A tryptophan, set among β-strands that carry both nonpolar and polar side chains, is the most distinctive residue of the site examined on the target, a cupin domain protein from Gammaproteobacteria. The binder is a minibinder of 75 residues with four strands and a helix.

Target sequence: MRAALLAAISLCLLSPLSHAENPLPPAHIASPEHYQVLLENAQVLVLKMVLKPGEADRPHRHGNETVYFQQGGQLTIQEDGGQTIVADVPDGHVMWHGAWQHQVRNSGDREVVAIIVEEKALRDVKRFP

Starting design: GGKDFKFSFSDIDDNEVEIDVYVPKEKREEGEKWSKGFKAIPEQSPNYEVEVEREDDPESDDITYRFTLRFKEQQ

Folding the sequences together gives this model.
Amino acid sequence: MRAALLAAISLCLLSPLSHAENPLPPAHIASPEHYQVLLENAQVLVLKMVLKPGEADRPHRHGNETVYFQQGGQLTIQEDGGQTIVADVPDGHVMWHGAWQHQVRNSGDREVVAIIVEEKALRDVKRFP
Amino acid sequence: GGKDFKFSFSDIDDNEVEIDVYVPKEKREEGEKWSKGFKAIPEQSPNYEVEVEREDDPESDDITYRFTLRFKEQQ
């Protein structure tokens, strides 16, 4: 048997775990109790995030994102494989961040509510201009 | 305390998304601040443009901000 003919399926079975790091799931898949999909098309995913005091989501990934904090608070953000960031976010704060993976905990005493507009990957569009 | 902003989203076409934001009139100042912040974000992101249109209909309890996000085609 030549590997290219029939073994292609066998190679697919080995691939997901053989490549070391995995992309984490999107936020609304990882933590559907904290992220509601407001809109999704081929180019954009729009989410509403709600974290009550003390709640944390599960590790997840974002595409390039614009985040509006309808209600702010203190977030402790654990970057995947990296740093811990503590941010005190005011109401109405707007931020932009390039694609990343993290886990977020509401370490404050107020409910945090955010609207997130994420760019989705367009086929093979992550090339630098 | 009062009511939250309400969001409504529509696809316009392959490269364009409309976001309607309904701001209770008692939160007018917050809505203006949010609208200006959100509109300014594309200056930090090369991937899309944003346009905003405000409608202050006297028969509505809300001020409507209509954002049109137009994504740039990529190769």

Every structure and binding outcome described here is computed, not measured. Each mutant is made from the running best and compared with it. The first running best is the starting design, which the prediction cannot place reliably on the target.

## Mutant 1: F71D

F71D replaces a phenylalanine in the binder's fourth strand with aspartate. Without a reliable starting pose, Phe71 has no assignable contacts. From what the model says, F71D likely diminishes binding, and it is dropped. The mutant's position is also uncertain, so contacts do not explain the loss, although aspartate is generally a poor strand former.

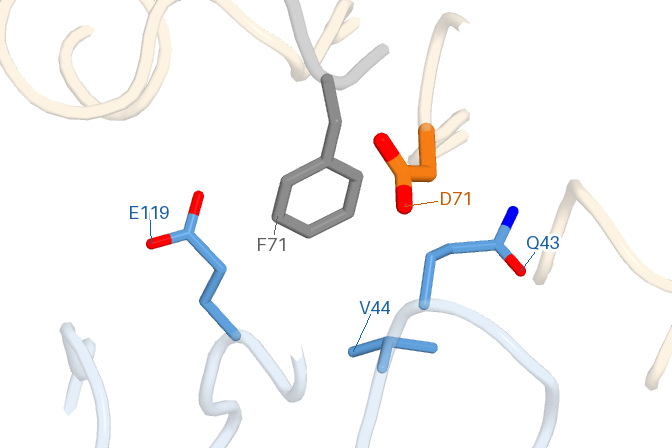
F71D near target Gln43, Val44 and Glu119, with the old side chain in gray, the new one in orange and the target's residues in blue. These views use one predicted model apiece and draw its polar contacts as dashes; the text follows the consensus of the predictions, so the two can differ.

## Mutant 2: I41T

I41T puts a small polar threonine in the binder's helix in place of Ile41, whose partners are unknown. Introduced into the running best, it produces no net change in predicted binding. Thr41 hydrogen-bonds to target Thr66 and rests against target Trp96, but these contacts bring no evident advantage, and the mutation is not kept.

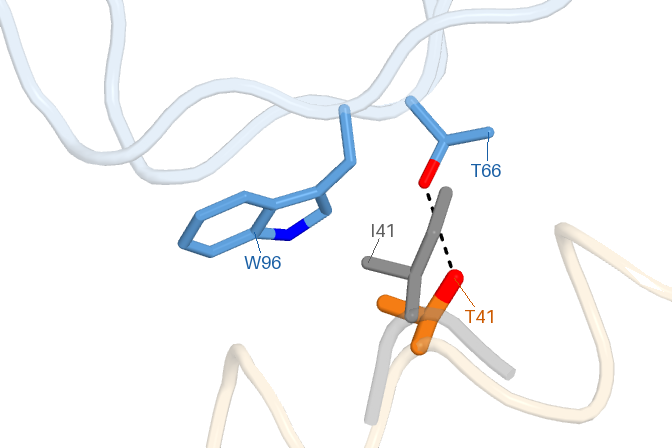
I41T with target Thr66 and Trp96, the old binder laid onto the new pose.

## Mutant 3: F7A

F7A removes an aromatic ring, likewise without defined contacts, from the binder's first strand. The variant is set against the running best, and its predicted binding is found to be inferior. It has no dependable pose to explain why. The ring may support the fold or the interface, and Phe7 stays.

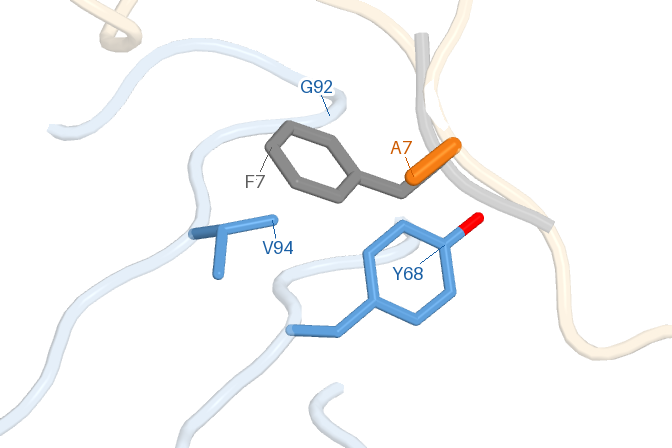
F7A with target Tyr68, Gly92 and Val94, the old binder laid onto the new pose.

## Mutant 4: N15D

N15D turns the amide of a binder loop residue with no assigned partner into a carboxylate. If it is introduced, the predicted verdict for binding is no change. Asp15 only grazes target Gln43, probably too lightly for the charge to matter, and the mutation is set aside.

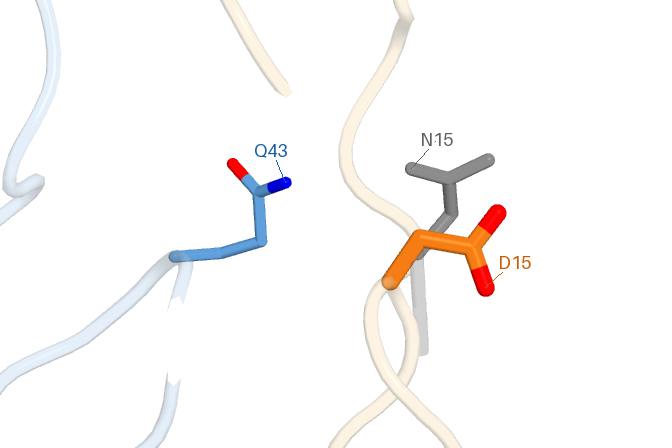
N15D with target Gln43.

## Mutant 5: I41M and Q44E

I41M and Q44E place a flexible methionine and an acidic glutamate in the binder's helix, at positions whose contacts are undefined. According to the prediction, this variant binds the target no differently from the running best. Its placement remains unresolved, and the two effects cannot be separated. The starting design continues as the running best.

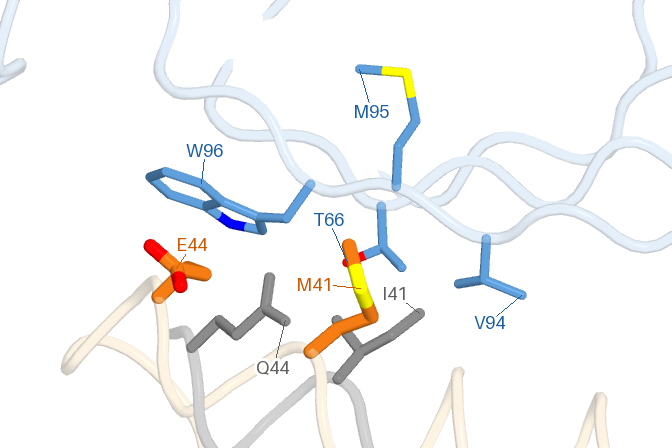
I41M and Q44E with target Thr66, Val94, Met95 and Trp96.

## Mutant 6: W34F and I41M

W34F shrinks an aromatic side chain in the binder's helix, and I41M accompanies it two turns along. Neither original residue has established contacts. From what the model says, the pair likely enhances binding, and this mutant becomes the running best.

The binder now takes a defined pose, with Phe34 against target Thr66, Tyr68 and Val94, and Met41 along target Val117, Glu118 and Glu119. A smaller ring and an unbranched chain may together let the helix settle onto the target's strands. I41M brings no gain alongside Q44E, which hints at a role for W34F, but neither mutation is tested alone.

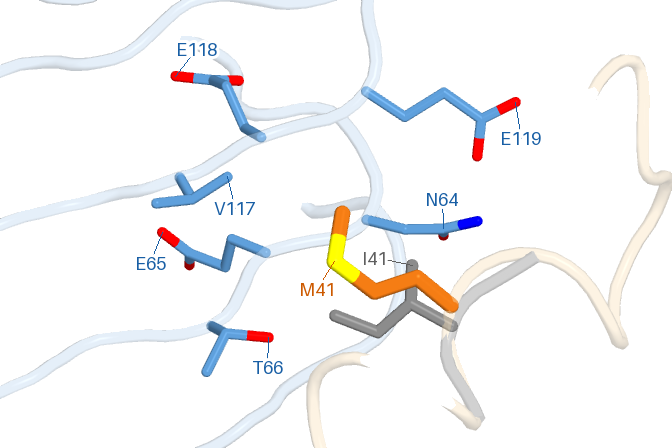
I41M with target Thr66, Val117, Glu118 and Glu119, the old binder laid onto the new pose.

## Mutant 7: E30Q and N47S

E30Q neutralizes a binder helix residue that grazes target Gly92 and Val94, while N47S shortens a loop residue that just reaches target Glu119. Introduced into the running best, they produce no net change in modelled binding. The pose shifts: Gln30 lies against target Gly92, Ser47 hydrogen-bonds to target Glu119, and binder Phe38 meets target Thr66. This arrangement appears merely equivalent to the old one, and neither mutation is kept.

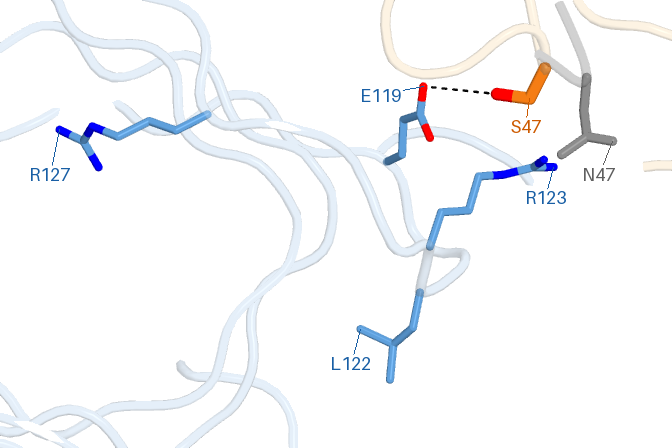
N47S with target Glu119, Leu122, Arg123 and Arg127.

## Mutant 8: E30L

E30L makes the same helix position, at the fringe of target Gly92 and Val94, hydrophobic. Set against the running best, the variant is indistinguishable in predicted binding and is not retained. Leu30 only brushes target Gly92. Glutamate, glutamine and leucine all seem acceptable here, as expected of a peripheral position.

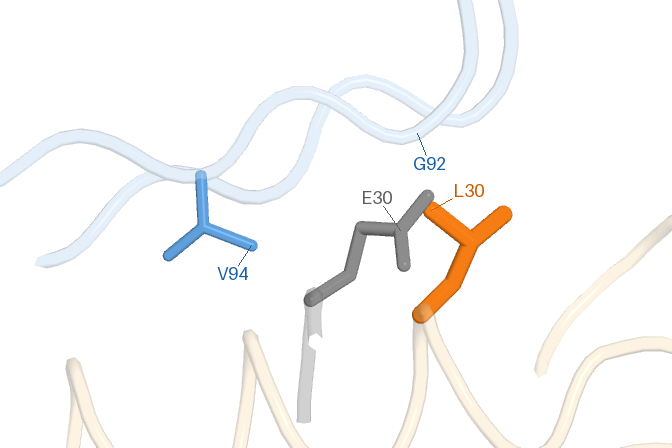
E30L with target Gly92 and Val94.

## Mutant 9: F5V

F5V shrinks a binder loop residue that leans on target Tyr68 and forms a backbone hydrogen bond with it. If F5V is introduced, the computed verdict for binding is no change, so Phe5 remains. In a shifted pose, Val5 still meets target Tyr68, and the backbone hydrogen bond moves to target Gln70. A smaller nonpolar side chain apparently suffices.

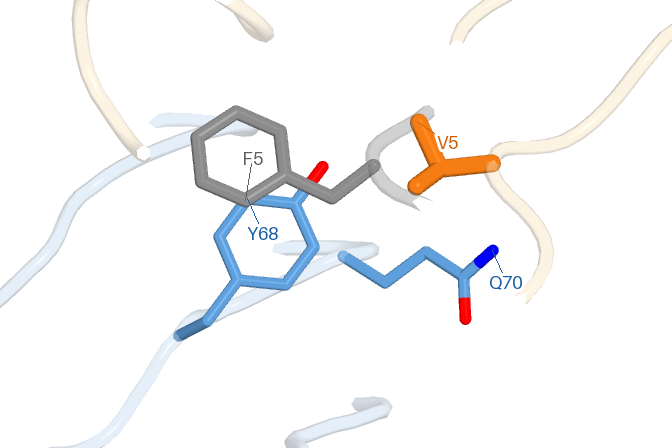
F5V with target Tyr68 and Gln70.

## Mutant 10: G37D

G37D adds an acidic side chain to the binder's helix, where Gly37 makes only faint contact with target Thr66 and Trp96. According to the prediction, the variant binds the target better than the running best, and it takes over that role.

Asp37 lies against target Val94, and the pose moves. Binder Lys3 now meets target Gln71, binder Phe38 meets target Thr66, and binder Asp13 gains a backbone hydrogen bond to target Asn41, while binder Phe5 loses its packing with target Tyr68. Aspartate is not an obvious partner for valine, so the benefit may come from reseating the binder or from replacing a flexible glycine within a helix.

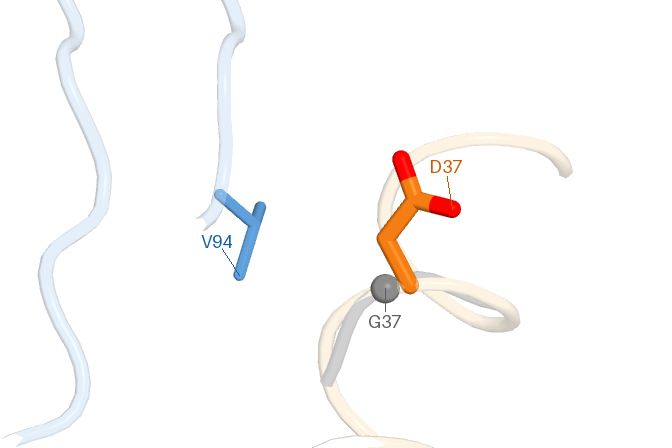
G37D with target Val94, the old binder laid onto the new pose.

## Mutant 11: F9Y

F9Y adds a hydroxyl to a ring on the binder's first strand that nestles among target Leu38, Leu39 and Val46. Introduced into the running best, it produces a large loss in predicted binding and is rejected. The binder can no longer be placed reliably. This nonpolar patch probably fits phenylalanine closely, offering neither room nor a hydrogen-bond partner for a hydroxyl.

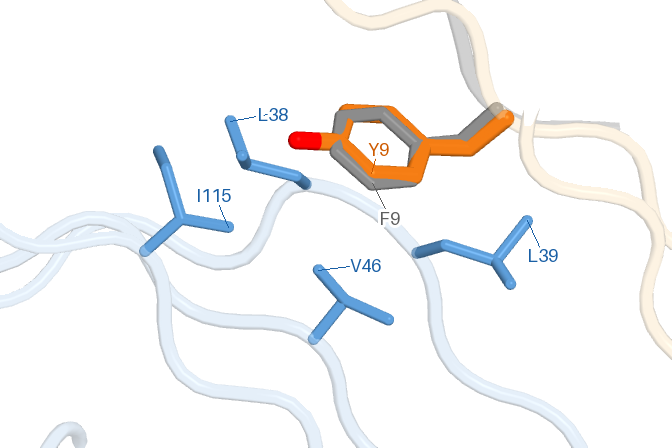
F9Y with target Leu38, Leu39, Val46 and Ile115.

## Mutant 12: Y48D

Y48D replaces a tyrosine in the binder's third strand that rests against target Glu119. The variant is set against the running best, and its modelled binding is found to be far inferior. No dependable pose survives. Aspartate removes the ring's broad surface and brings a negative charge toward a glutamate, so both lost packing and repulsion are plausible causes. Tyr48 is retained.

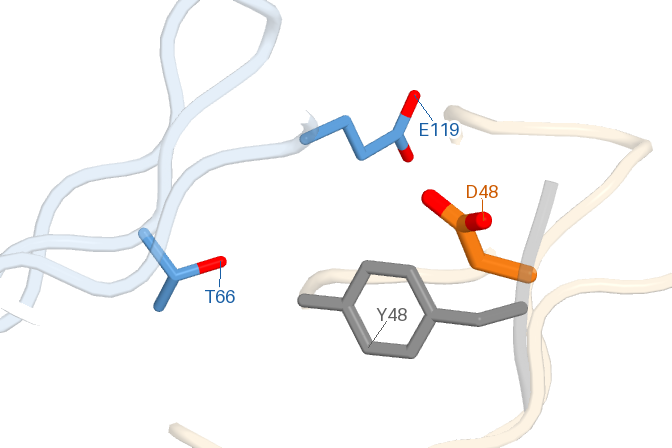
Y48D with target Thr66 and Glu119.

## Mutant 13: G2V and I19Y

G2V alters a binder loop glycine that skims target Tyr68 and Gln70, and I19Y enlarges a second-strand residue in slight contact with target Val117. If both are introduced, the predicted verdict for binding is impairment, and they are discarded.

Val2 only brushes target Gly92, and Tyr19 finds no consistent partner. Binder Lys3 loses its packing with target Gln71, and binder Asp13 its backbone hydrogen bond to target Asn41. A stiffer terminus or a crowded strand could be responsible, but the two mutations cannot be told apart.

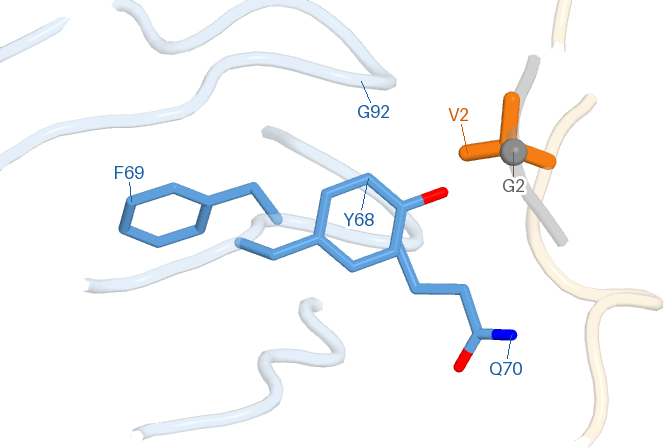
G2V with target Tyr68, Phe69, Gln70 and Gly92.

## Mutant 14: F9I

F9I substitutes a branched aliphatic side chain for the binder ring that sits on target Leu38, Leu39 and Val46. According to the prediction, the variant binds the target far worse than the running best, so Phe9 stays. Ile9 touches the same residues, and the contacts alone do not explain the loss. Taken with F9Y, the result suggests that the patch needs the size and flat shape of phenylalanine as well as its nonpolar character.

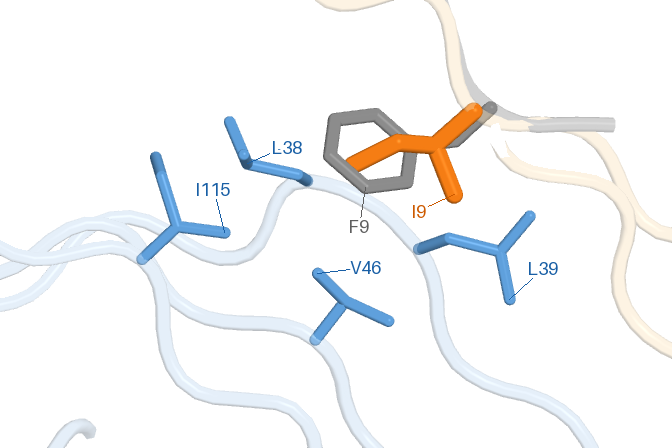
F9I with target Leu38, Leu39, Val46 and Ile115.

## Mutant 15: K3I

K3I replaces a binder loop lysine that lies along target Gln71 and hydrogen-bonds to it. From what the model says, K3I likely has no effect on binding. Ile3 makes backbone hydrogen bonds with target Tyr68 and Gln70 and sits against target Asp91 and Gly92, while binder Asp4 gains a hydrogen bond to target Gln70. The loop seems to trade one set of contacts for another of similar worth, and the mutation is not carried forward.

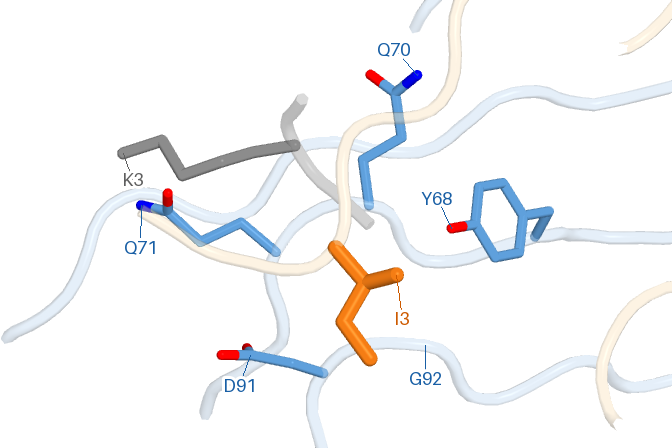
K3I with target Tyr68, Gln70, Gln71, Asp91 and Gly92.

## Mutant 16: P42L

P42L replaces a proline in the binder's helix that has no lasting contact with the target. Introduced into the running best, it produces a large gain in predicted binding and is adopted.

Leu42 settles against target Thr66 as binder Met41 gives up that contact, and the backbone hydrogen bond between binder Asp13 and target Asn41 is lost. Proline lacks the backbone amide hydrogen that a regular helix needs, so leucine may both steady the helix and supply nonpolar surface to cover the threonine.

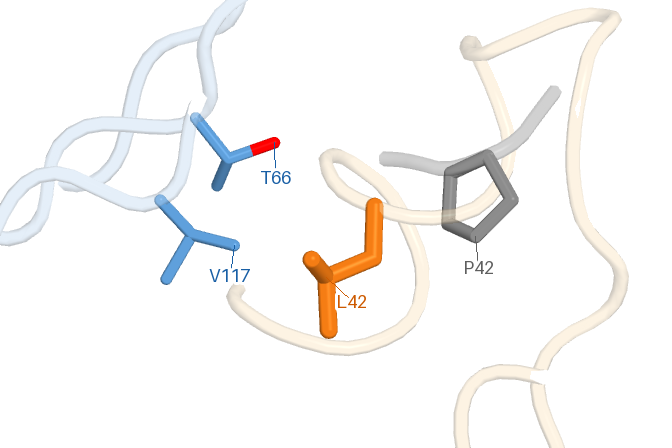
P42L with target Thr66 and Val117.

## Mutant 17: D14V

D14V swaps an acidic binder loop residue, in marginal contact with target Asn41 and Gln43, for valine. Set against the running best, the variant is indistinguishable in computed binding and is not kept. Val14 only grazes target Gln43, suggesting that this position lies too far out for either side chain to matter.

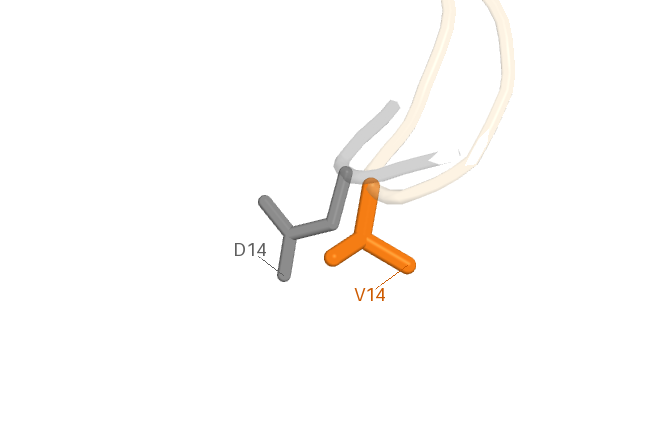
D14V, with no target residue close enough to be drawn.

## The final design and the target's preferences

The best design overall is mutant 16, which carries W34F, G37D, I41M and P42L. It is predicted to bind far better than the starting design, with a confidently modelled interface.

Final design: GGKDFKFSFSDIDDNEVEIDVYVPKEKREEGEKFSKDFKAMLEQSPNYEVEVEREDDPESDDITYRFTLRFKEQQ

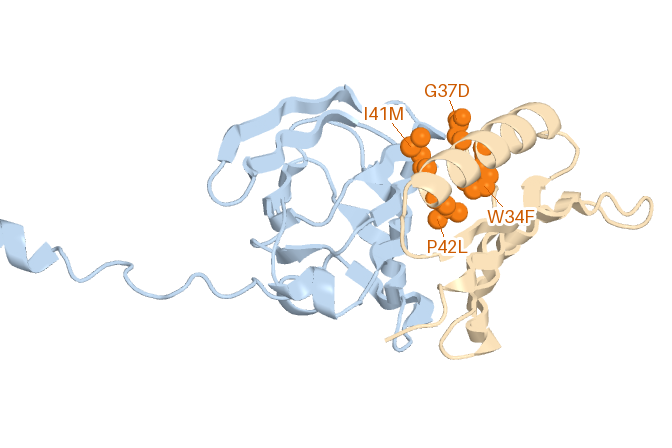
The whole final complex, with the target in pale blue, the binder in pale orange and the side chains that differ from the start as orange spheres.

The predictions favor aromatic side chains on the binder's strands, most clearly Phe9 on target Leu38, Leu39 and Val46, and Tyr48 against target Glu119. In the final model, binder Phe7 lies on target Tyr68 and binder Phe71 on target Gln43 and Val44, which may account for the earlier losses at those positions. Polar binder residues add hydrogen bonds: Asp11 to target Asn41, Asn15 to target Gln43, and Ser45 and Asn47 to target Glu119.

They also favor a largely nonpolar helix face, with binder Phe34 on target Tyr68, binder Phe38 and Leu42 on target Thr66, and binder Met41 across target Val94, Met95 and Trp96. Leucine at binder position 42 and aspartate at 37 are each supported by a single mutation, whereas Phe34 and Met41 are supported only as a pair. Binder positions 3, 5, 14 and 30 tolerate the substitutions tried. The favored designs avoid glycine at 37 and proline at 42, tyrosine or isoleucine at 9, alanine at 7, aspartate at 48 or 71, and the combination of G2V with I19Y.